# Designing a nanobody against a Eubacteriales nucleotidyltransferase domain

The binder covers a largely hydrophobic surface made of a helix, a neighbouring strand and the opening loop of the target, a nucleotidyltransferase domain-containing protein from Eubacteriales. All structures here are computed, and every stated effect on binding comes from calculation rather than experiment.

Target sequence: MKETGIKPIVLNEIVDFAVKYGLEMVILFGSRAKGSYQRASDIDLAVEGGDIDKFAVAMEEETSTLLKFDVLK

Starting nanobody: EVQLVESGGGLVQAGGSLRLSCAASGSIFKYIESRWYRQAPGKQRELVASIDSDGSTKYVDSVKGRFTISRDNAENTLYLQMNSLKPEDTAVYYCWDEIEGDNPAFYWGQGTQVTVSS

The predicted pose of the binder on its target:
């Protein structure tokens, strides 16, 4: 994975919840994908398939980070 | 975009073997890691095996010595060789790829059913 500033535990949580809600695709975009992020920058995810609404809720409520997720279809 | 399609599932007697394939199509730049997951009825999906970009593999304890993960980069295909199958291996099996491109991305297939009868 490119340097994104996302802790490995948080990356694993993203994958685990994507599996749980049956997503087919997760793409990181925005400043973290470009390598131009700041410490408090949002985590921007483009997603497809499955129950995206439940995935987005889980990202905001059940992950071990205080960073804000922007989840786009 | 990348699409993953699993095949090779089916019904097999306990002690038998199956080889699952996961064909990847689309704009594939670089594989970082590949995984097989499985989901038995009424259970959560679990990691079964992984292979990273340097070929290092990991397995869940319940399949060690029976399952082998491999990847053919020329064919863009991930494999799971399953030997000495047991009824508890019955599940839908899903492949997963982490692909590095302009953006980091994760992809999942739709799954293939494996049923092991006693």
């Amino acid at each position: 994975m490119k340097e994104t500033g996302i802790k490995p535990i948080v990356l694993n949580e993203i994958v685990d919840f994507a599996v749980k809600y049956g997503l087919e695709m997760v793409i990181l975009f925005g400043s973290r994908a470009k390598g131009s992020y700041q410490r408090a920058s949002d985590i921007d995810l483009a997603v497809e398939g499955g129950d995206i609404d439940k995935f987005a809720v889980a990202m905001e409520e059940e992950t071990s980070t205080l960073l804000k997720f922007d989840v786009l279809k | 975009e990348v699409q993953l399609v699993e095949s090779g599932g089916g019904l097999v007697q306990a002690g038998g073997s199956l080889r699952l394939s996961c064909a990847a199509s689309g704009s594939i730049f670089k594989y970082i890691e590949s995984r097989w997951y499985r989901q038995a009825p009424g259970k959560q999906r679990e990691l079964v095996a992984s292979i990273d970009s340097d070929g290092s593999t990991k397995y869940v304890d319940s399949v060690k010595g029976r399952f082998t993960i491999s990847r053919d980069n020329a064919e863009n295909t991930l494999y799971l060789q399953m030997n000495s199958l047991k009824p508890e291996d019955t599940a839908v099996y899903y492949c997963w790829d982490e692909i590095e491109g302009d953006n980091p991305a994760f992809y999942w297939g739709q799954g293939t059913q494996v049923t092991v009868s006693s």

Numbering runs sequentially along each chain, without an antibody scheme. The nanobody's CDR3 loop and adjoining framework run along target residues Glu24 to Leu28, forming backbone hydrogen bonds, and also reach target Met1, Lys2, Val15 and Val19. Every swap is in the binder, and each design is built on and compared with the best design so far.

## Glu98Val + Glu100Trp + Asp102Glu

What happens when three acidic CDR3 residues change together?

Prediction: The combination is expected to hurt badly. Beforehand, Glu98 grazes target Met1, while the Glu100 side chain and Asp102 backbone hydrogen-bond to target Lys2. The variant cannot be placed reliably on the target. Disturbed bonding to Lys2 is a possible cause, but no single swap can be blamed.

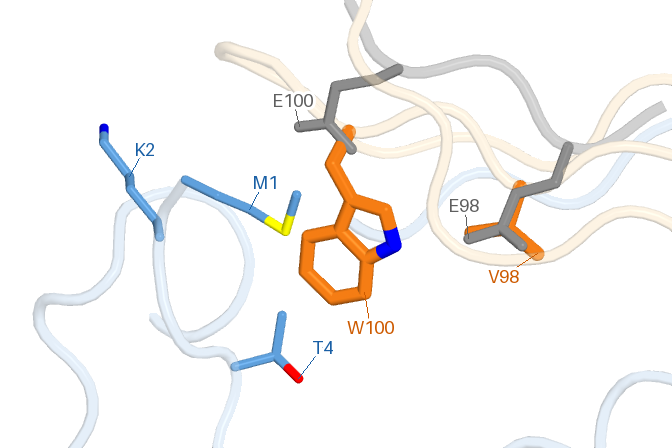
Glu100Trp and Glu98Val near target Met1, Lys2 and Thr4, with old side chains gray, new ones orange and target residues blue. Dashes in these pictures mark polar contacts in a single prediction; the text goes by what most predictions agree on, which may be fewer bonds.

## Phe106His

Can histidine stand in for phenylalanine in CDR3?

Prediction: This swap is predicted to be strongly deleterious. Phe106 rests against target Met1, Val15 and Val26 and shares a backbone hydrogen bond with Val26. With histidine, no trustworthy binding arrangement emerges. The smaller, more polar ring probably suits these greasy neighbours poorly.

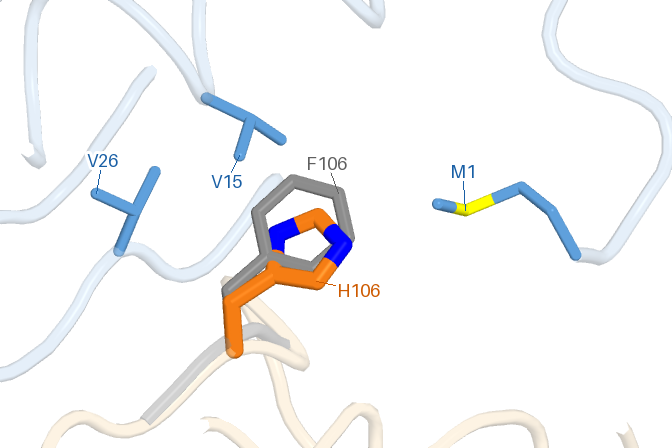
Phe106His laid onto the earlier design's pose, beside target Met1, Val15 and Val26.

## Tyr31Ile

What does trading a CDR1 tyrosine for isoleucine do?

Prediction: It is expected to help, and this becomes the best design so far. Neither residue touches the target consistently, so the contacts do not explain the gain.

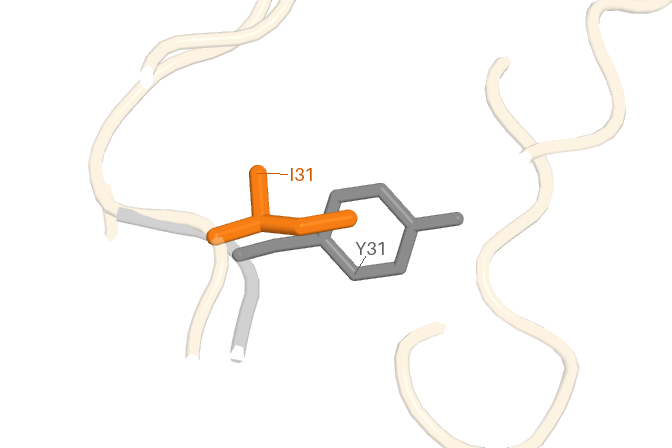
Tyr31Ile, with no target residue close enough to be drawn.

## Asp102Ser

How does the design fare with a small, uncharged residue at CDR3 position 102?

Prediction: A large loss of binding is predicted. Asp102 bonds to target Lys2 through its backbone, whereas serine only brushes target Met1. The binder shifts, gaining some contacts but losing the backbone bond between its Pro104 and target Leu28. Aspartate may help hold the loop in a shape that allows both bonds.

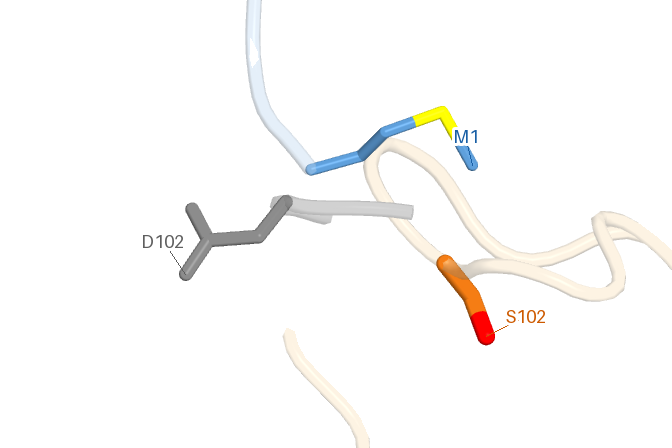
Asp102Ser near target Met1, with the old binder laid onto the new pose.

## Arg35Leu + Pro104Val

What follows from placing aliphatic side chains in both CDR1 and CDR3?

Prediction: The pair is expected to hurt severely. Arg35 only skims target Val15, but Pro104 sits against target Met1, Lys2 and Leu28 and pairs with the Leu28 backbone. The variant has no dependable modelled position, and either swap could be responsible.

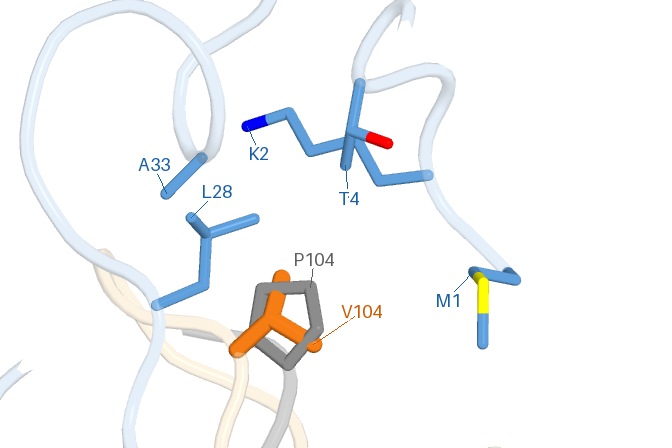
Pro104Val near target Met1, Lys2, Thr4, Leu28 and Ala33.

## Glu100Asp + Pro104Gln + Phe106Met

What if CDR3 takes a shorter acid and two flexible side chains?

Prediction: Together they are predicted to be highly deleterious. Position 100 makes only glancing contact before and after. Gln104 and Met106 keep their backbone bonds, but Gln104 gives up proline's packing and Met106 no longer reaches target Met1. Binder Asn103 also loses its bond to target Leu28. Backbone pairing alone appears insufficient.

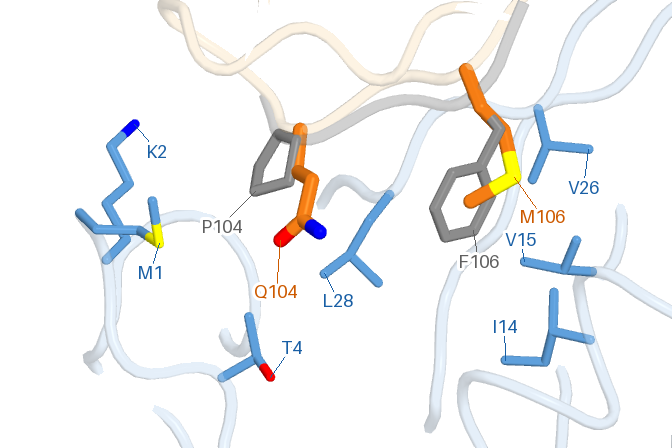
Phe106Met and Pro104Gln among target Met1, Lys2, Val15, Val26 and Leu28.

## Lys58Asn + Pro104Ile

How does asparagine in CDR2 combine with isoleucine in CDR3?

Prediction: The pair is predicted to be beneficial, and both swaps are carried forward. Position 58 makes no lasting target contact. Ile104 keeps proline's contacts with target Lys2 and Leu28, including the backbone bond, though not with Met1.

Nearby, binder Glu100 and Gly101 gain hydrogen bonds to target Lys2, and binder Asn103 meets target Phe29 while losing its bond to Leu28. Replacing the rigid proline may let the loop settle differently, although neither swap is tested alone.

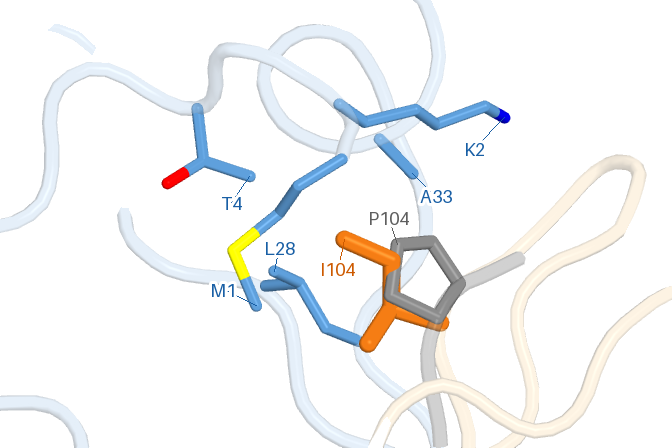
Pro104Ile near target Met1, Lys2, Thr4, Leu28 and Ala33.

## Phe29Gly + Asp54Gly + Phe106Trp

What comes of glycines in CDR1 and CDR2, plus a larger ring in CDR3?

Prediction: These swaps are expected to help, and all three join the best design so far. Binder positions 29 and 54 have no stable target contact in either form. Trp106 preserves phenylalanine's contacts with target Val15 and Val26 and extends to target Leu11 and Leu28. Fuller coverage of the hydrophobic patch between helix and strand is a plausible reason, but the glycines may also contribute.

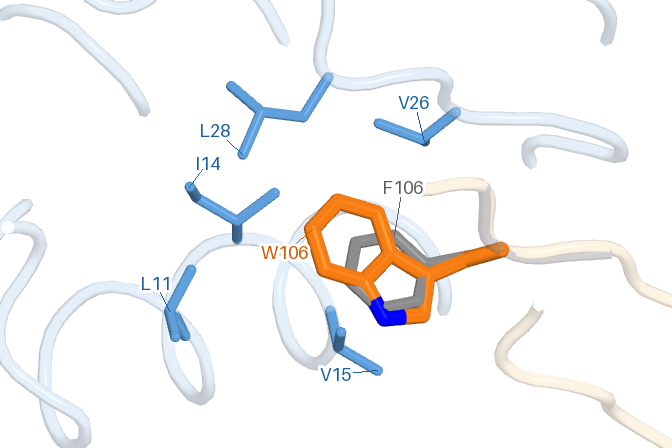
Phe106Trp among target Leu11, Ile14, Val15, Val26 and Leu28.

## Gly101Ser + Asn103Thr + Ile104Met

How does the middle of CDR3 respond to serine, threonine and methionine?

Prediction: The set is predicted to be neutral and is not kept. Ser101 still bonds to target Lys2, and Thr103 still lies against target Ile27 and Phe29. Met104 retains packing and backbone pairing with target Leu28. Its lost contacts with target Met1 and Lys2 seem affordable here, as does the loss of binder Asp102's bond to Lys2.

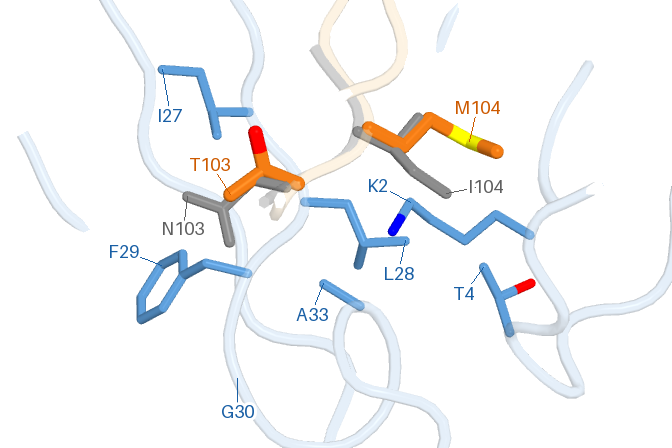
Ile104Met and Asn103Thr near target Lys2, Ile27, Leu28 and Phe29.

## Asp102Ile + Ile104Thr + Tyr107Phe

What if CDR3 loses an acid, gains a threonine and sheds a tyrosine hydroxyl?

Prediction: Binding is expected to suffer greatly. Ile102 keeps the backbone bond to target Lys2, and Phe107 stays against target Met25. Thr104 holds target Leu28 but leaves Met1 and Lys2, while binder Glu100 loses packing with Lys2 and Trp106 with Leu28. Since Met104 tolerates a similar retreat, the cause may lie elsewhere, perhaps in removing Asp102.

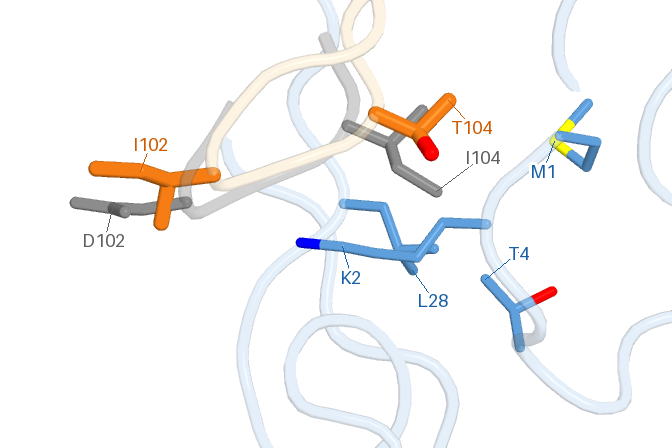
Ile104Thr and Asp102Ile near target Met1, Lys2, Thr4 and Leu28.

## Gly101Ala + Asp102Trp + Tyr107Phe

What is the effect of three more hydrophobic side chains in CDR3?

Prediction: The effect is predicted to be strongly deleterious. Positions 101 and 102 both exchange backbone bonds to target Lys2 for faint contact. Phe107 still meets target Met25, but binder Asn103 parts from target Phe29 and Trp106 from target Leu28. This suggests a distorted loop, without singling out one swap.

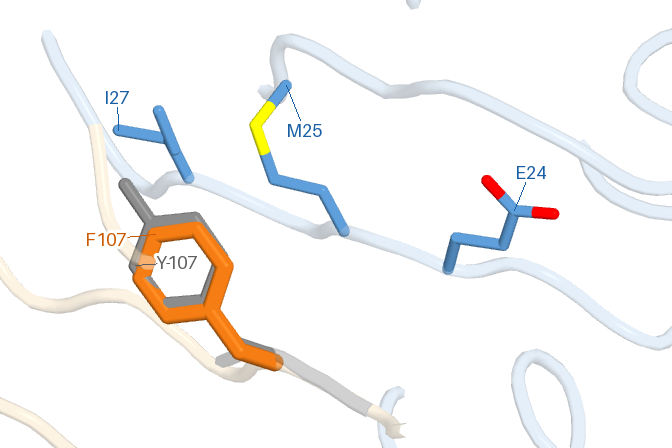
Tyr107Phe beside target Glu24, Met25 and Ile27.

## Ile32Ser + Ile104Lys

What happens when isoleucines in CDR1 and CDR3 give way to polar residues?

Prediction: The pair is expected to hurt. Position 32 has no regular target contact either way. Lys104 keeps the backbone bond to target Leu28 but none of isoleucine's packing, and binder Glu100 and Gly101 lose their bonds to target Lys2. A positive charge may fit poorly beside a leucine and another lysine, though Ser32 could share the blame.

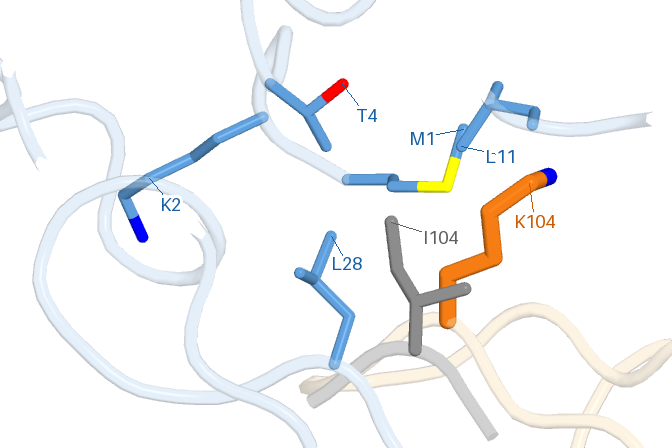
Ile104Lys near target Met1, Lys2, Leu11 and Leu28.

## Ile32Tyr

Does an aromatic side chain at CDR1 position 32 make a difference?

Prediction: The swap is predicted to be neutral, so Ile32 stays. Unlike isoleucine, tyrosine reaches target Met1, leaning on it and hydrogen-bonding to its backbone. Added contacts evidently need not improve a design.

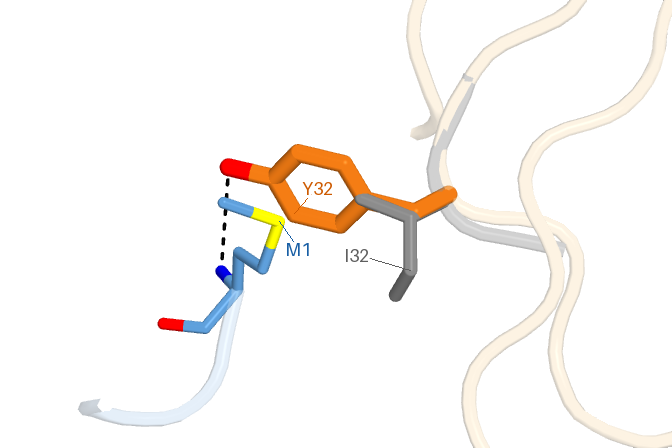
Ile32Tyr beside target Met1.

## Ile104Pro + Trp106Phe

What if these two CDR3 positions return to their starting residues?

Prediction: The reversal is expected to hurt considerably. Both backbone bonds survive, and Pro104 trades target Met1 for Ala33. Phe106 picks up target Met1 but loses Leu11 and Leu28. Binder Asn103 regains its bond to target Leu28 while leaving Phe29. The result supports Ile104 and Trp106 as a pair without separating their contributions.

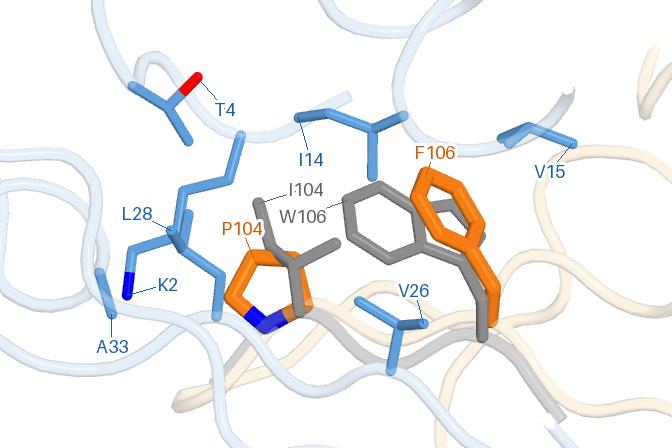
Trp106Phe and Ile104Pro among target Lys2, Val15, Val26, Leu28 and Ala33.

## Gly101Leu

How does leucine fare in place of the CDR3 glycine?

Prediction: This swap is predicted to be deleterious. Glycine's backbone bond to target Lys2 dwindles to a light touch, and binder Trp106 loses contact with target Leu28. Because serine is tolerated here in combination, bulk or hydrophobicity seems a likelier problem than a strict need for glycine.

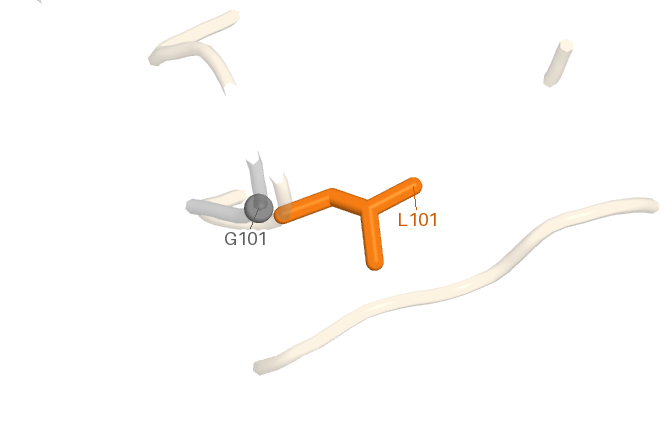
Gly101Leu, with no target residue close enough to be drawn.

## Glu98Phe + Trp106Met

What results from adding one aromatic ring to CDR3 and removing another?

Prediction: The exchange is expected to hurt markedly. Phe98 presses against target Met1, which glutamate only grazes. Met106 keeps target Val15 and Val26, including the backbone bond, but falls short of Leu11 and Leu28. The new contact apparently cannot offset the less complete packing, although Phe98 may carry its own cost.

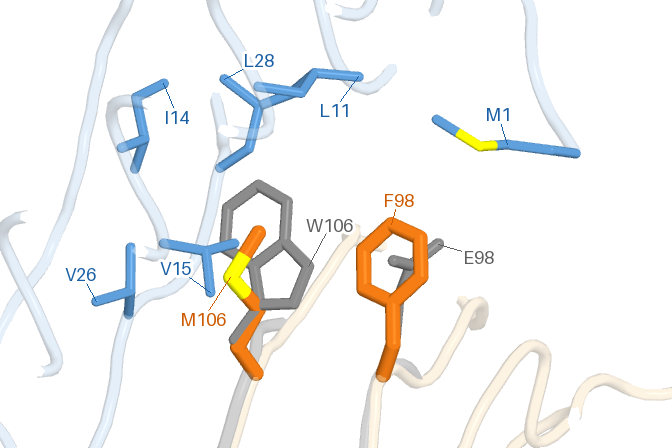
Trp106Met and Glu98Phe among target Met1, Leu11, Val15, Val26 and Leu28.

## What this target wants from a binder

The best design overall carries Phe29Gly + Tyr31Ile + Asp54Gly + Lys58Asn + Pro104Ile + Phe106Trp. Its predicted binding is far better than that of the starting nanobody, and its interface is modelled with confidence.

Final nanobody: EVQLVESGGGLVQAGGSLRLSCAASGSIGKIIESRWYRQAPGKQRELVASIDSGGSTNYVDSVKGRFTISRDNAENTLYLQMNSLKPEDTAVYYCWDEIEGDNIAWYWGQGTQVTVSS

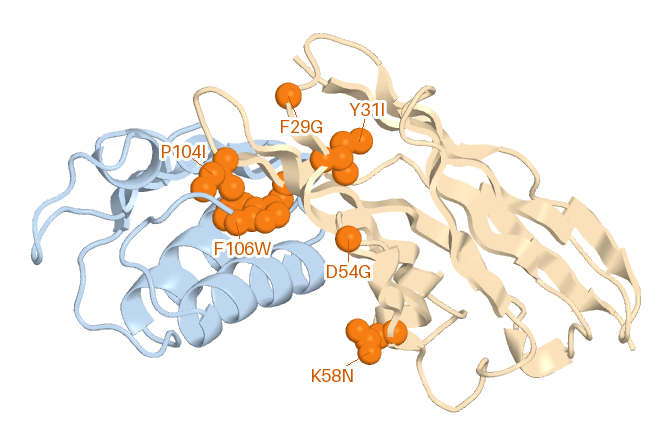
The whole final complex, with the target pale blue, the binder pale orange and side chains that differ from the start as orange spheres.

The predictions favor a binder whose positions 104, 106 and 108 pair with the backbone of target Leu28, Val26 and Glu24 while covering the nearby hydrophobic surface. Position 106 does best with a large aromatic, tryptophan, spanning target Leu11, Val15, Val26 and Leu28. Position 104 suits isoleucine, with methionine tolerated in one combination. Binder Trp108, Tyr37, Arg45 and Trp96 cover the target helix, and Ala105 touches the strand, but none of these is varied.

Around target Lys2, the predictions favor keeping binder Glu100, a small residue such as glycine or serine at 101, and Asp102, whose every replacement appears in a much poorer design. They also argue against histidine or methionine at 106, leucine at 101, and polar or charged residues at 104, though much of that evidence comes from combined swaps.

Extra contact with target Met1 brings no predicted advantage on its own, whereas a swap away from the interface, as at binder position 31, can.